Researcher: The binder covers an exposed strand of the protein-export chaperone SecB from Staphylococcaceae, along with the neighbouring loops and helices.

The target sequence is: MSGELKFLNYEIEELYYRNDVNQNLKNNKMTPSLECSILQNENDKLKFKIRLKIDLGDEEFKKYDFHAIACIIGDFEIREESEYNLIPNAIAMLFPYIRSLISDLTSKGNKKPIILPPININELLRNAEIDKTEN

The starting design, an 84-residue minibinder, is: SEKYLLRFNIKSDEEIEPEKLGEKNYPFKVVFENEKILEEQKDFFIKEAPKNAEEIEKIFEEAKKNGLKMSIADFLKLLRLLKQ

Co-folded model of the target and the binder:
Amino acid sequence: MSGELKFLNYEIEELYYRNDVNQNLKNNKMTPSLECSILQNENDKLKFKIRLKIDLGDEEFKKYDFHAIACIIGDFEIREESEYNLIPNAIAMLFPYIRSLISDLTSKGNKKPIILPPININELLRNAEIDKTEN
Amino acid sequence: SEKYLLRFNIKSDEEIEPEKLGEKNYPFKVVFENEKILEEQKDFFIKEAPKNAEEIEKIFEEAKKNGLKMSIADFLKLLRLLKQ
Repeated sequence: MSGELKFLNYEIEELYYRNDVNQNLKNNKMTPSLECSILQNENDKLKFKIRLKIDLGDEEFKKYDFHAIACIIGDFEIREESEYNLIPNAIAMLFPYIRSLISDLTSKGNKKPIILPPININELLRNAEIDKTEN
Repeated sequence: SEKYLLRFNIKSDEEIEPEKLGEKNYPFKVVFENEKILEEQKDFFIKEAPKNAEEIEKIFEEAKKNGLKMSIADFLKLLRLLKQ
């Protein structure tokens, strides 16, 4: 019997963009950090929300000539509590929306859009199996 | 009302210019912001899956030793332990 994951809806909690038009700063390298929160509905353990937040750049334009924030919340439902292992799949369903929002926020003026790296769940699972054999 | 089930970050190990982030598929790891959050997440898993407390402790101790980082494989293992 296969698990069932329903993506019900998403909301935008925050969109923010500032650009330093007066500074010709060469941007430092970064390792983007996707903040993930999973919230369970106390009245229905089969429903949960996923909050994704990405915060790129810096407010003071010391390392980057921009600052961009996107935060979204997705609503999900699983068939039974044993299916919490589907949370990574839910993240993968929600991620393209925040990736698109960041691209839109950062594609202003003559600047190239910033496109987050994709999250490939199937590749991550295969890499996890390889790591086990190398142990 | 709602209750936190999990809190973590997904972060690449590789640094790259912001304009080039989308050119590569980067391996991601689960990263905890600090030891307090890591301990809170460990306590959550132990509370929800007490039969598996020893295995959960082991996974989180390895993450603590490895700079508060956990492989995706270990994270998925933790989620599977909630089924029991």

How does it sit?

Modeller: Its first strand pairs with the target's strand from Leu34 to Gln40. The following binder loop lies against the target's Met30, Pro32 and Pro117, and its third helix meets the target's Tyr84 and Pro88. All the structures and outcomes here are computed predictions, not measurements.

Researcher: What happens with I16E and E19G, in the binder's loop?

Modeller: The variant comes out ahead in the prediction. Glu16 keeps the backbone hydrogen bond that Ile16 makes to the target's Met30, while Gly19 gives up Glu19's hydrogen bond to the target's Asn27. Nearby, the binder's Glu14 gains a backbone hydrogen bond to the target's Thr31, and Phe28 reaches the target's Ile119. The loop may settle better, though neither replacement can be credited alone. Both enter the running best.

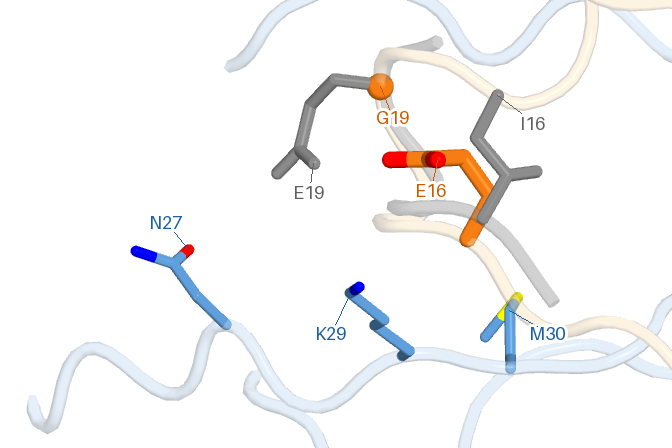
I16E and E19G near the target's Asn27, Lys29 and Met30, with old side chains gray, new ones orange and target residues blue. Here and below, any dashes link polar atoms that lie close in one sampled model; the discussion ignores those that don't recur across predictions.

Researcher: And L21V, further along that loop?

Modeller: It ranks far lower than the running best. Leu21 rests against the target's Met30 and Pro32; with valine, the binder has no reliably predicted placement. The shorter side chain probably cannot fill this hydrophobic patch.

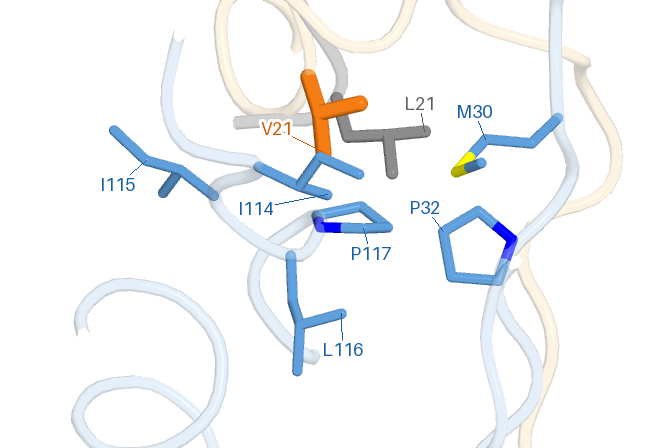
L21V beside the target's Met30, Pro32 and Pro117.

Researcher: How does L5K fare, in the first strand?

Modeller: Far behind in the prediction. Leu5 pairs through its backbone with the target's Ile38 and lies against Ile38, Gln40 and Tyr84 there. Lysine leaves the binding arrangement uncertain, plausibly because a charge suits that largely nonpolar site poorly.

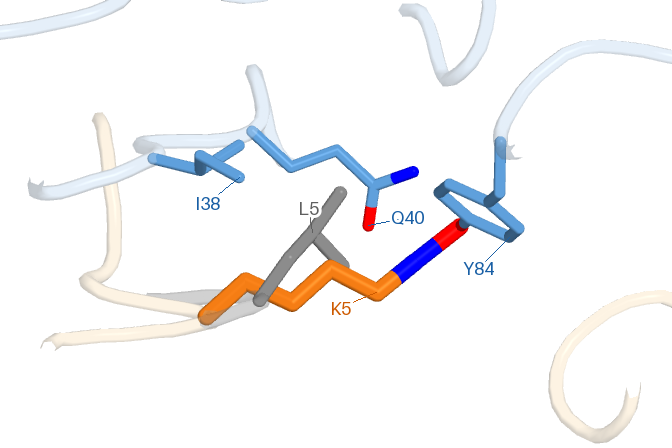
L5K with the target's Ile38, Gln40 and Tyr84.

Researcher: What if L5K comes with R7L?

Modeller: This variant also ranks much lower. The strand slides by two residues: Lys5 now pairs with the target's Gln40, and Leu7 takes over at the target's Ile38, whereas Arg7 only brushes the target's Cys36 and Ser37. The binder's Ser1 loses its hydrogen bonds to the target's Glu42. The site seems to favor a leucine even at the cost of shifting the strand.

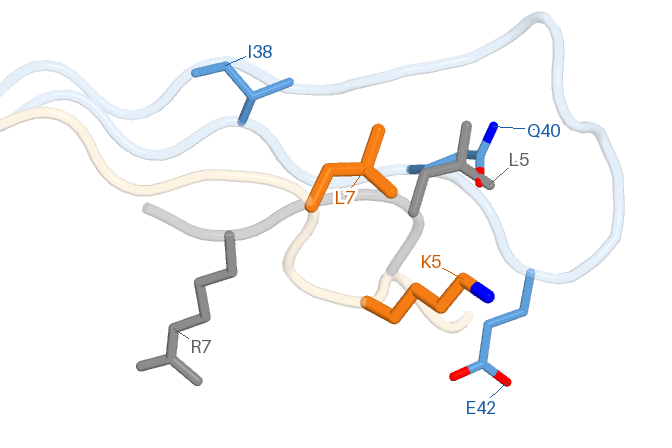
L5K and R7L near the target's Ile38, Gln40 and Glu42, with the designs superimposed.

Researcher: What about R7L with E16V?

Modeller: The prediction puts it well behind. Leu7 settles against the target's Ser37, and Val16 keeps the backbone bond to the target's Met30. However, the binder's Lys11 and Glu14 lose contact with the target's Thr31, and Pro18 with the target's Phe66. The loop appears to loosen, but either replacement could be responsible.

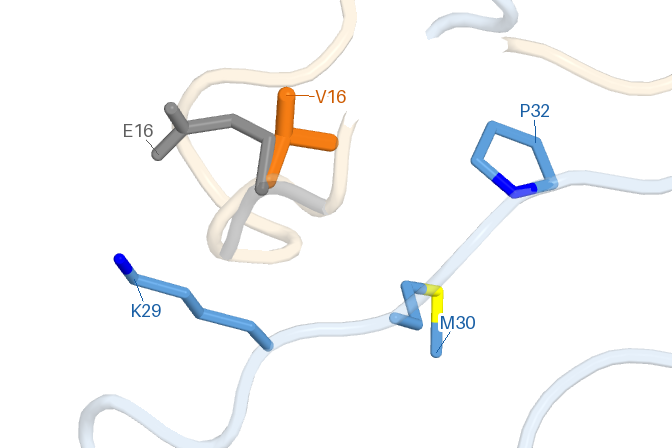
E16V beside the target's Lys29, Met30 and Pro32.

Researcher: Where does N9V, in the strand, land?

Modeller: Much lower in the ranking. Asn9 hydrogen-bonds to the target's Ser33 and touches the target's Glu35. Valine keeps the touch but has no polar group for the bond, and the binder's Pro18 and Phe28 lose some packing too. That bond may help secure the end of the strand.

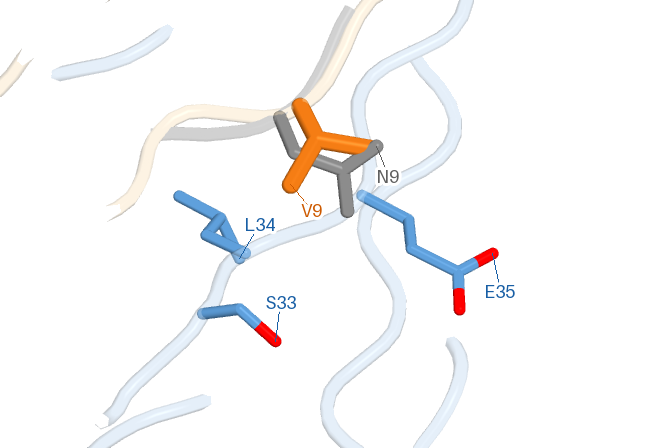
N9V with the target's Ser33, Leu34 and Glu35.

Researcher: And I10Q together with R80Y, in the third helix?

Modeller: The pair comes out far behind. Ile10 pairs with the target's Leu34 and fits against Leu34 and Cys36, while Arg80 touches the target's Asp131. The variant has no dependable predicted placement. A polar amide at a hydrophobic site is a reasonable suspect, though the replacements are not separated.

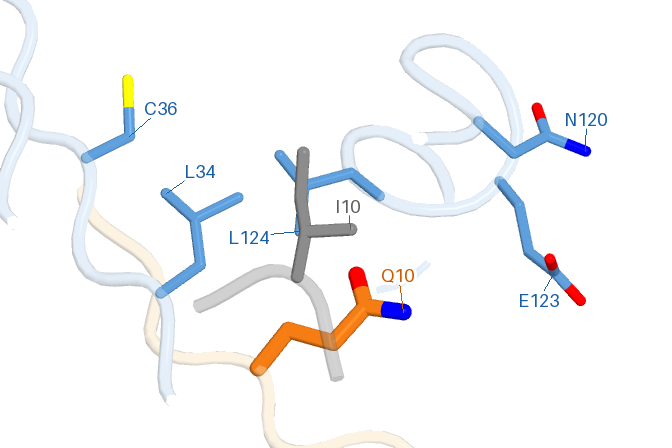
I10Q near the target's Leu34, Cys36 and Leu124.

Researcher: How about R7L with E17D?

Modeller: It ranks far below the running best. Arg7 grazes the target's strand and Glu17 the target's Asn27 and Lys29, yet the variant's placement is unresolved. Such light contacts do not explain it. Every variant with R7L ranks much lower, but each includes another replacement.

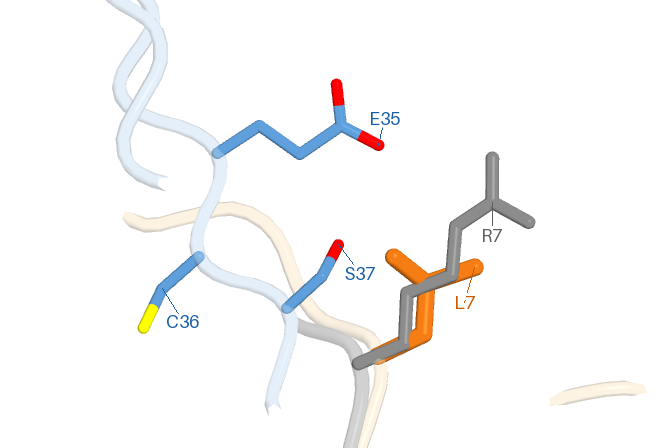
R7L beside the target's Glu35, Cys36 and Ser37.

Researcher: What do K3R and S12D do?

Modeller: They put the design a long way behind in the prediction. Lys3 pairs with the target's Gln40 and leans on the target's Glu42; Ser12 hardly meets the target's Thr31 and Pro32. No convincing complex emerges. Arginine keeps the positive charge, so the new charge where the binder's strand ends may be the problem, but that is a guess.

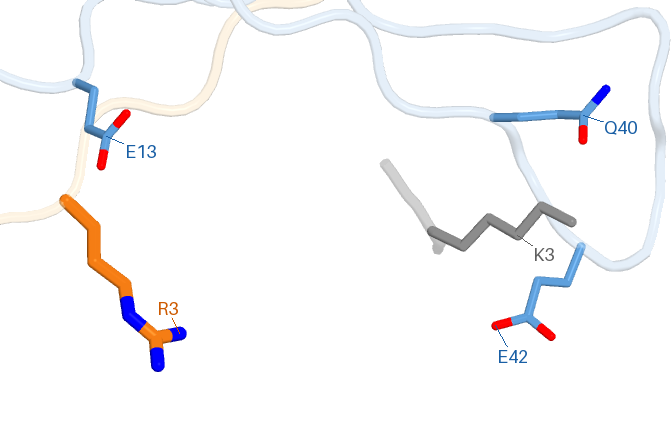
K3R near the target's Gln40 and Glu42, with the designs superimposed.

Researcher: And N9L with E23R, in the loop?

Modeller: That variant ranks far lower. Leu9 still touches the target's Glu35 but, like valine, loses the hydrogen bond to the target's Ser33. Arg23 brings a positive charge close to the target's Lys112, which Glu23 only skims. Both the missing bond and the repulsion could contribute.

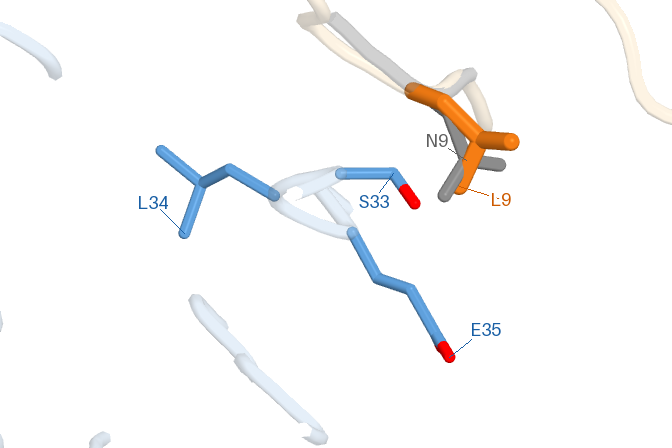
N9L with the target's Ser33, Leu34 and Glu35.

Researcher: What of P27N in the loop and L82I in the third helix?

Modeller: Together they rank higher. Position 27 has no lasting target contact with either residue, and Ile82 lies against the target's Tyr84 just as Leu82 does. The binder's Pro18 gains contact with the target's Tyr64, while Glu14 loses its bond to the target's Thr31. These contacts offer no clear explanation. Both replacements are carried forward.

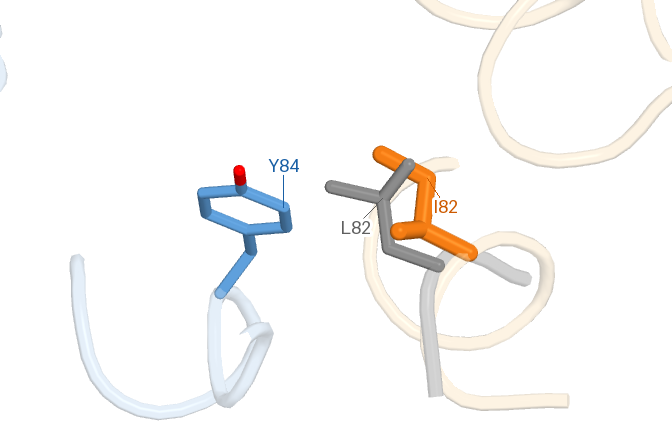
L82I beside the target's Tyr84.

Researcher: How does N9K with R80Y compare?

Modeller: It comes out behind the new running best. Lys9 stays against the target's Glu35, an opposite charge, but loses the bond to the target's Ser33. Tyr80 just reaches the target's Lys132 and Asn135, where Arg80 now has no persistent contact. The binder's Ser12 and Tyr26 gain contacts with the target's Pro32, apparently not enough to compensate. Losing the Ser33 bond is common to all these variants at position 9.

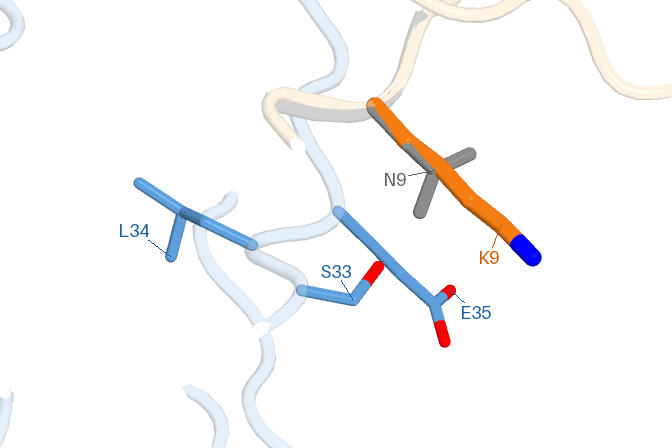
N9K with the target's Ser33, Leu34 and Glu35.

Researcher: And R80D alone?

Modeller: It ranks about level, and the running best keeps Arg80. Aspartate merely brushes the target's Asn85, and the binder's Ile10 picks up the target's Ile121. Since reversing the charge matters so little, position 80 probably contributes little to the interface.

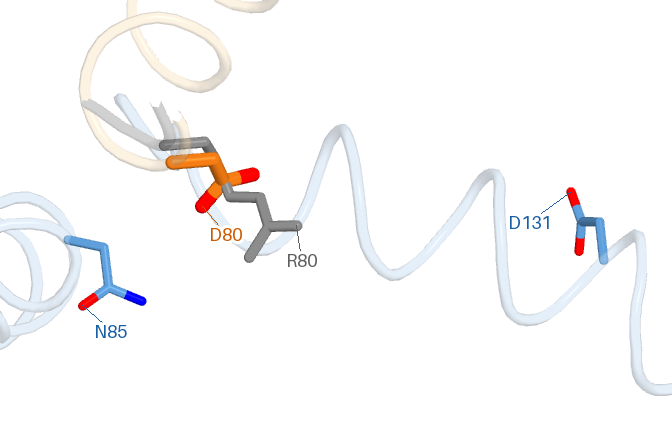
R80D near the target's Asn85 and Asp131.

Researcher: What about K11I, at the end of the strand?

Modeller: The prediction is essentially unchanged, so Lys11 stays. Both side chains rest on the target's Ser33, which suggests that this contact does not need the charge.

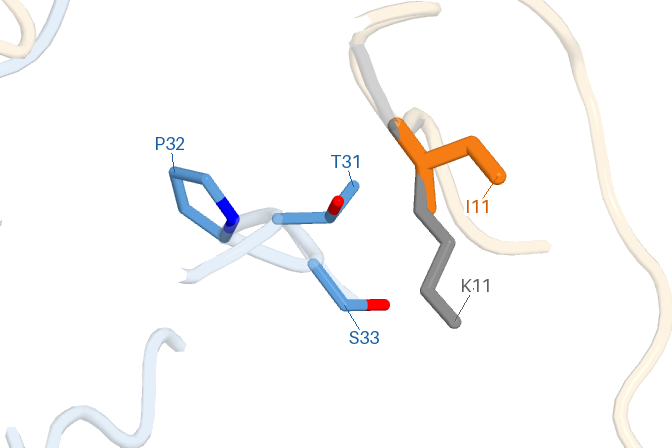
K11I beside the target's Thr31, Pro32 and Ser33.

Researcher: And Y26F, in the loop?

Modeller: This one comes out ahead and becomes the running best. Tyr26 lies against the target's Pro117; Phe26 keeps that contact and adds the target's Pro32, which the binder's Phe28 now reaches too. Glu14 regains its bond to the target's Thr31. Aromatic rings stack well on prolines, and dropping the hydroxyl may let this ring sit more snugly between them.

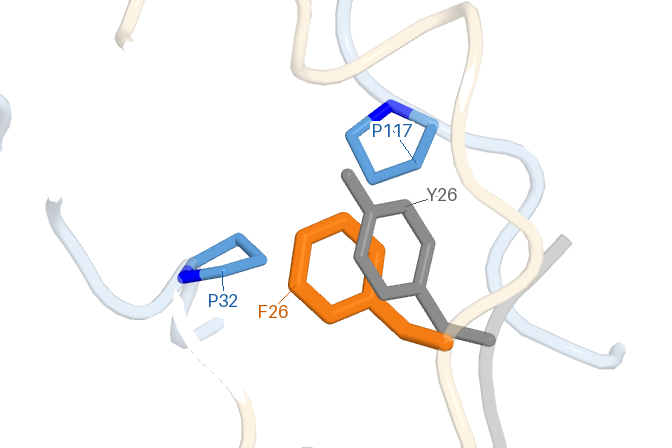
Y26F with the target's Pro32 and Pro117.

Researcher: What happens with E16D and F26P?

Modeller: The variant falls far behind in the prediction. Glu16's backbone bond to the target's Met30 and Phe26's packing on the target's prolines give way to an uncertain placement. Proline removes the aromatic ring and constrains the loop, a plausible cause, although Asp16 may contribute.

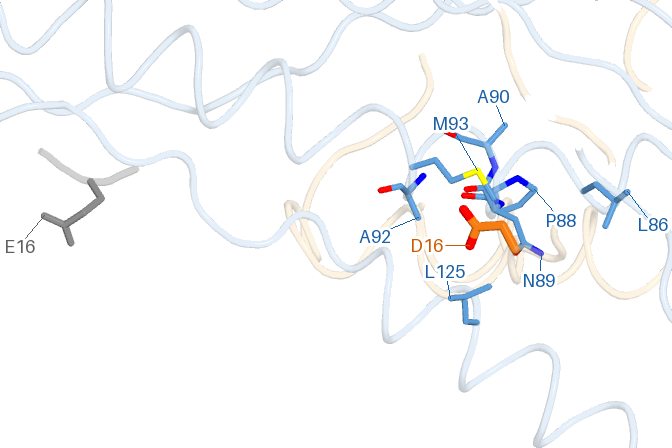
E16D with the designs superimposed, showing the target's Pro88, Asn89 and Met93.

Researcher: And K11F with E16P?

Modeller: It ranks much lower. Lys11 touches the target's Thr31 and Ser33 and Glu16 bonds to the target's Met30, but the variant cannot be placed with confidence. Proline lacks the backbone NH and could disrupt that pairing. The bulk of Phe11 might also interfere.

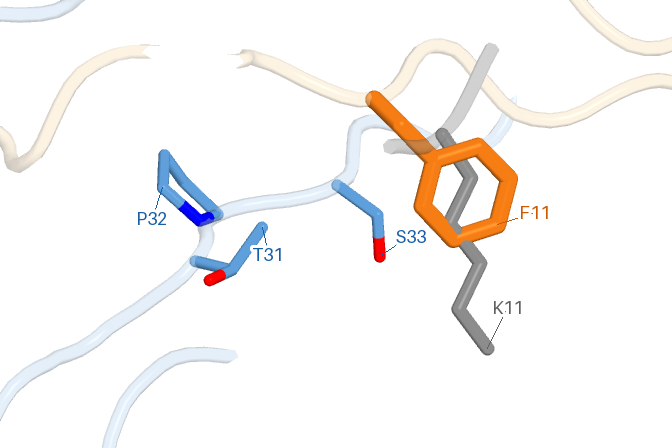
K11F beside the target's Thr31, Pro32 and Ser33.

Researcher: How do K3Y and I82L fare?

Modeller: About even with the running best, and neither is kept. Tyr3 preserves Lys3's backbone pairing with the target's Gln40 and contact with the target's Glu42, adding a hydrogen bond and packing with Gln40. Leu82 meets the target's Tyr84 as Ile82 does. Both positions seem to allow some choice, unless opposing effects cancel.

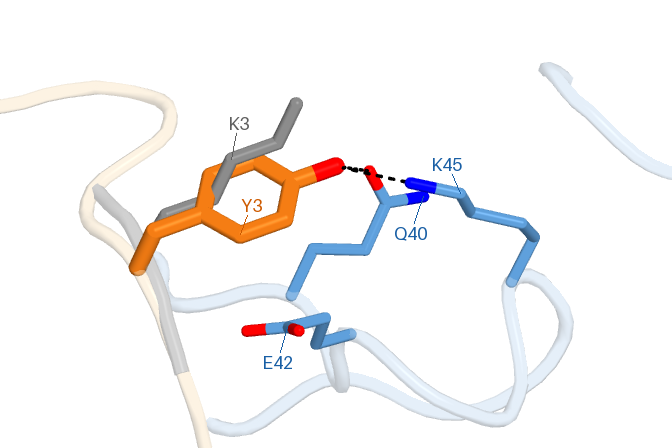
K3Y near the target's Gln40, Glu42 and Lys45.

Researcher: What about K3L with S12M?

Modeller: That pair ranks far lower. Lys3's contacts with the target's Gln40 and Glu42, and Ser12's faint ones with the target's Thr31 and Pro32, give way to no trustworthy arrangement. Both variants that replace Ser12 fall far behind, hinting that a small, uncharged residue suits it, but both also alter position 3.

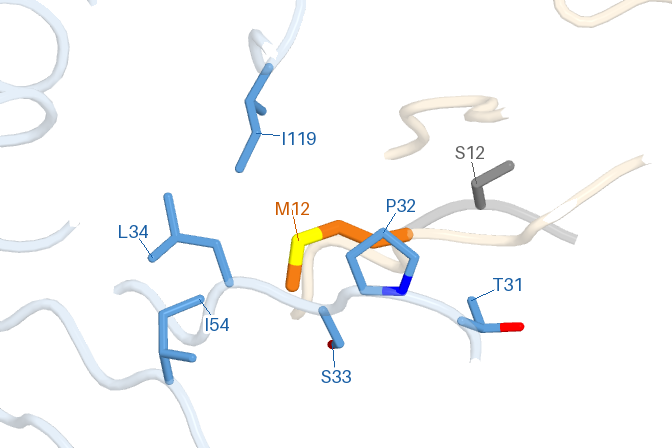
S12M near the target's Thr31, Pro32 and Leu34, with the designs superimposed.

Researcher: Which design is best overall?

Modeller: The one carrying I16E, E19G, Y26F, P27N and L82I. It ranks far higher than the start, and its interface is predicted with confidence.

Its sequence is: SEKYLLRFNIKSDEEEEPGKLGEKNFNFKVVFENEKILEEQKDFFIKEAPKNAEEIEKIFEEAKKNGLKMSIADFLKLLRLIKQ

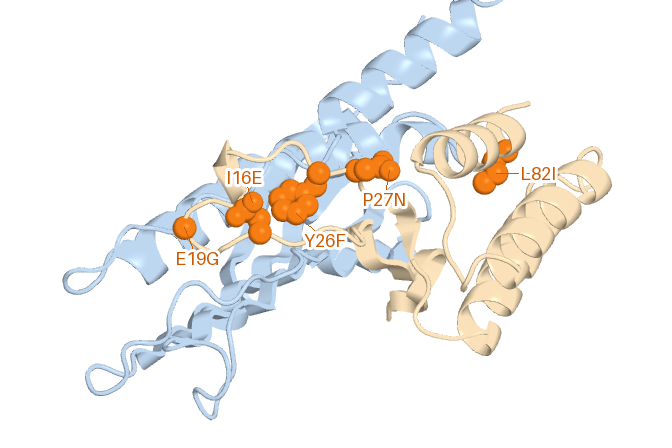
The whole final complex, with the target pale blue, the binder pale orange and side chains that differ from the start as orange spheres.

Researcher: So what does this target want from a binder?

Modeller: The predictions favor a strand paired backbone to backbone with the target's Leu34, Cys36, Ile38 and Gln40. Hydrophobic binder residues line it, with Leu5, Leu6, Phe8 and Ile10 covering the target's Ile38, Cys36 and Leu34, while the polar Asn9 bonds to the target's Ser33.

In the loop, they favor backbone bonds from positions 16 and 22 to the target's Met30 and Ile115, a full-length leucine at 21, and phenylalanines at 26 and 28 against the target's Pro32 and Pro117. In the third helix, aliphatic side chains at 76, 79 and 82 cover the target's Tyr84 and Pro88. Binder positions 11 and 80 show some latitude.

The clearest things to avoid are a lysine at 5, a shorter side chain at 21 and losing the hydrogen bond at 9. Variants with paired replacements also argue, less firmly, against leucine at 7, glutamine at 10, replacing Ser12, proline at 16 or 26, and a positive charge beside the target's Lys112.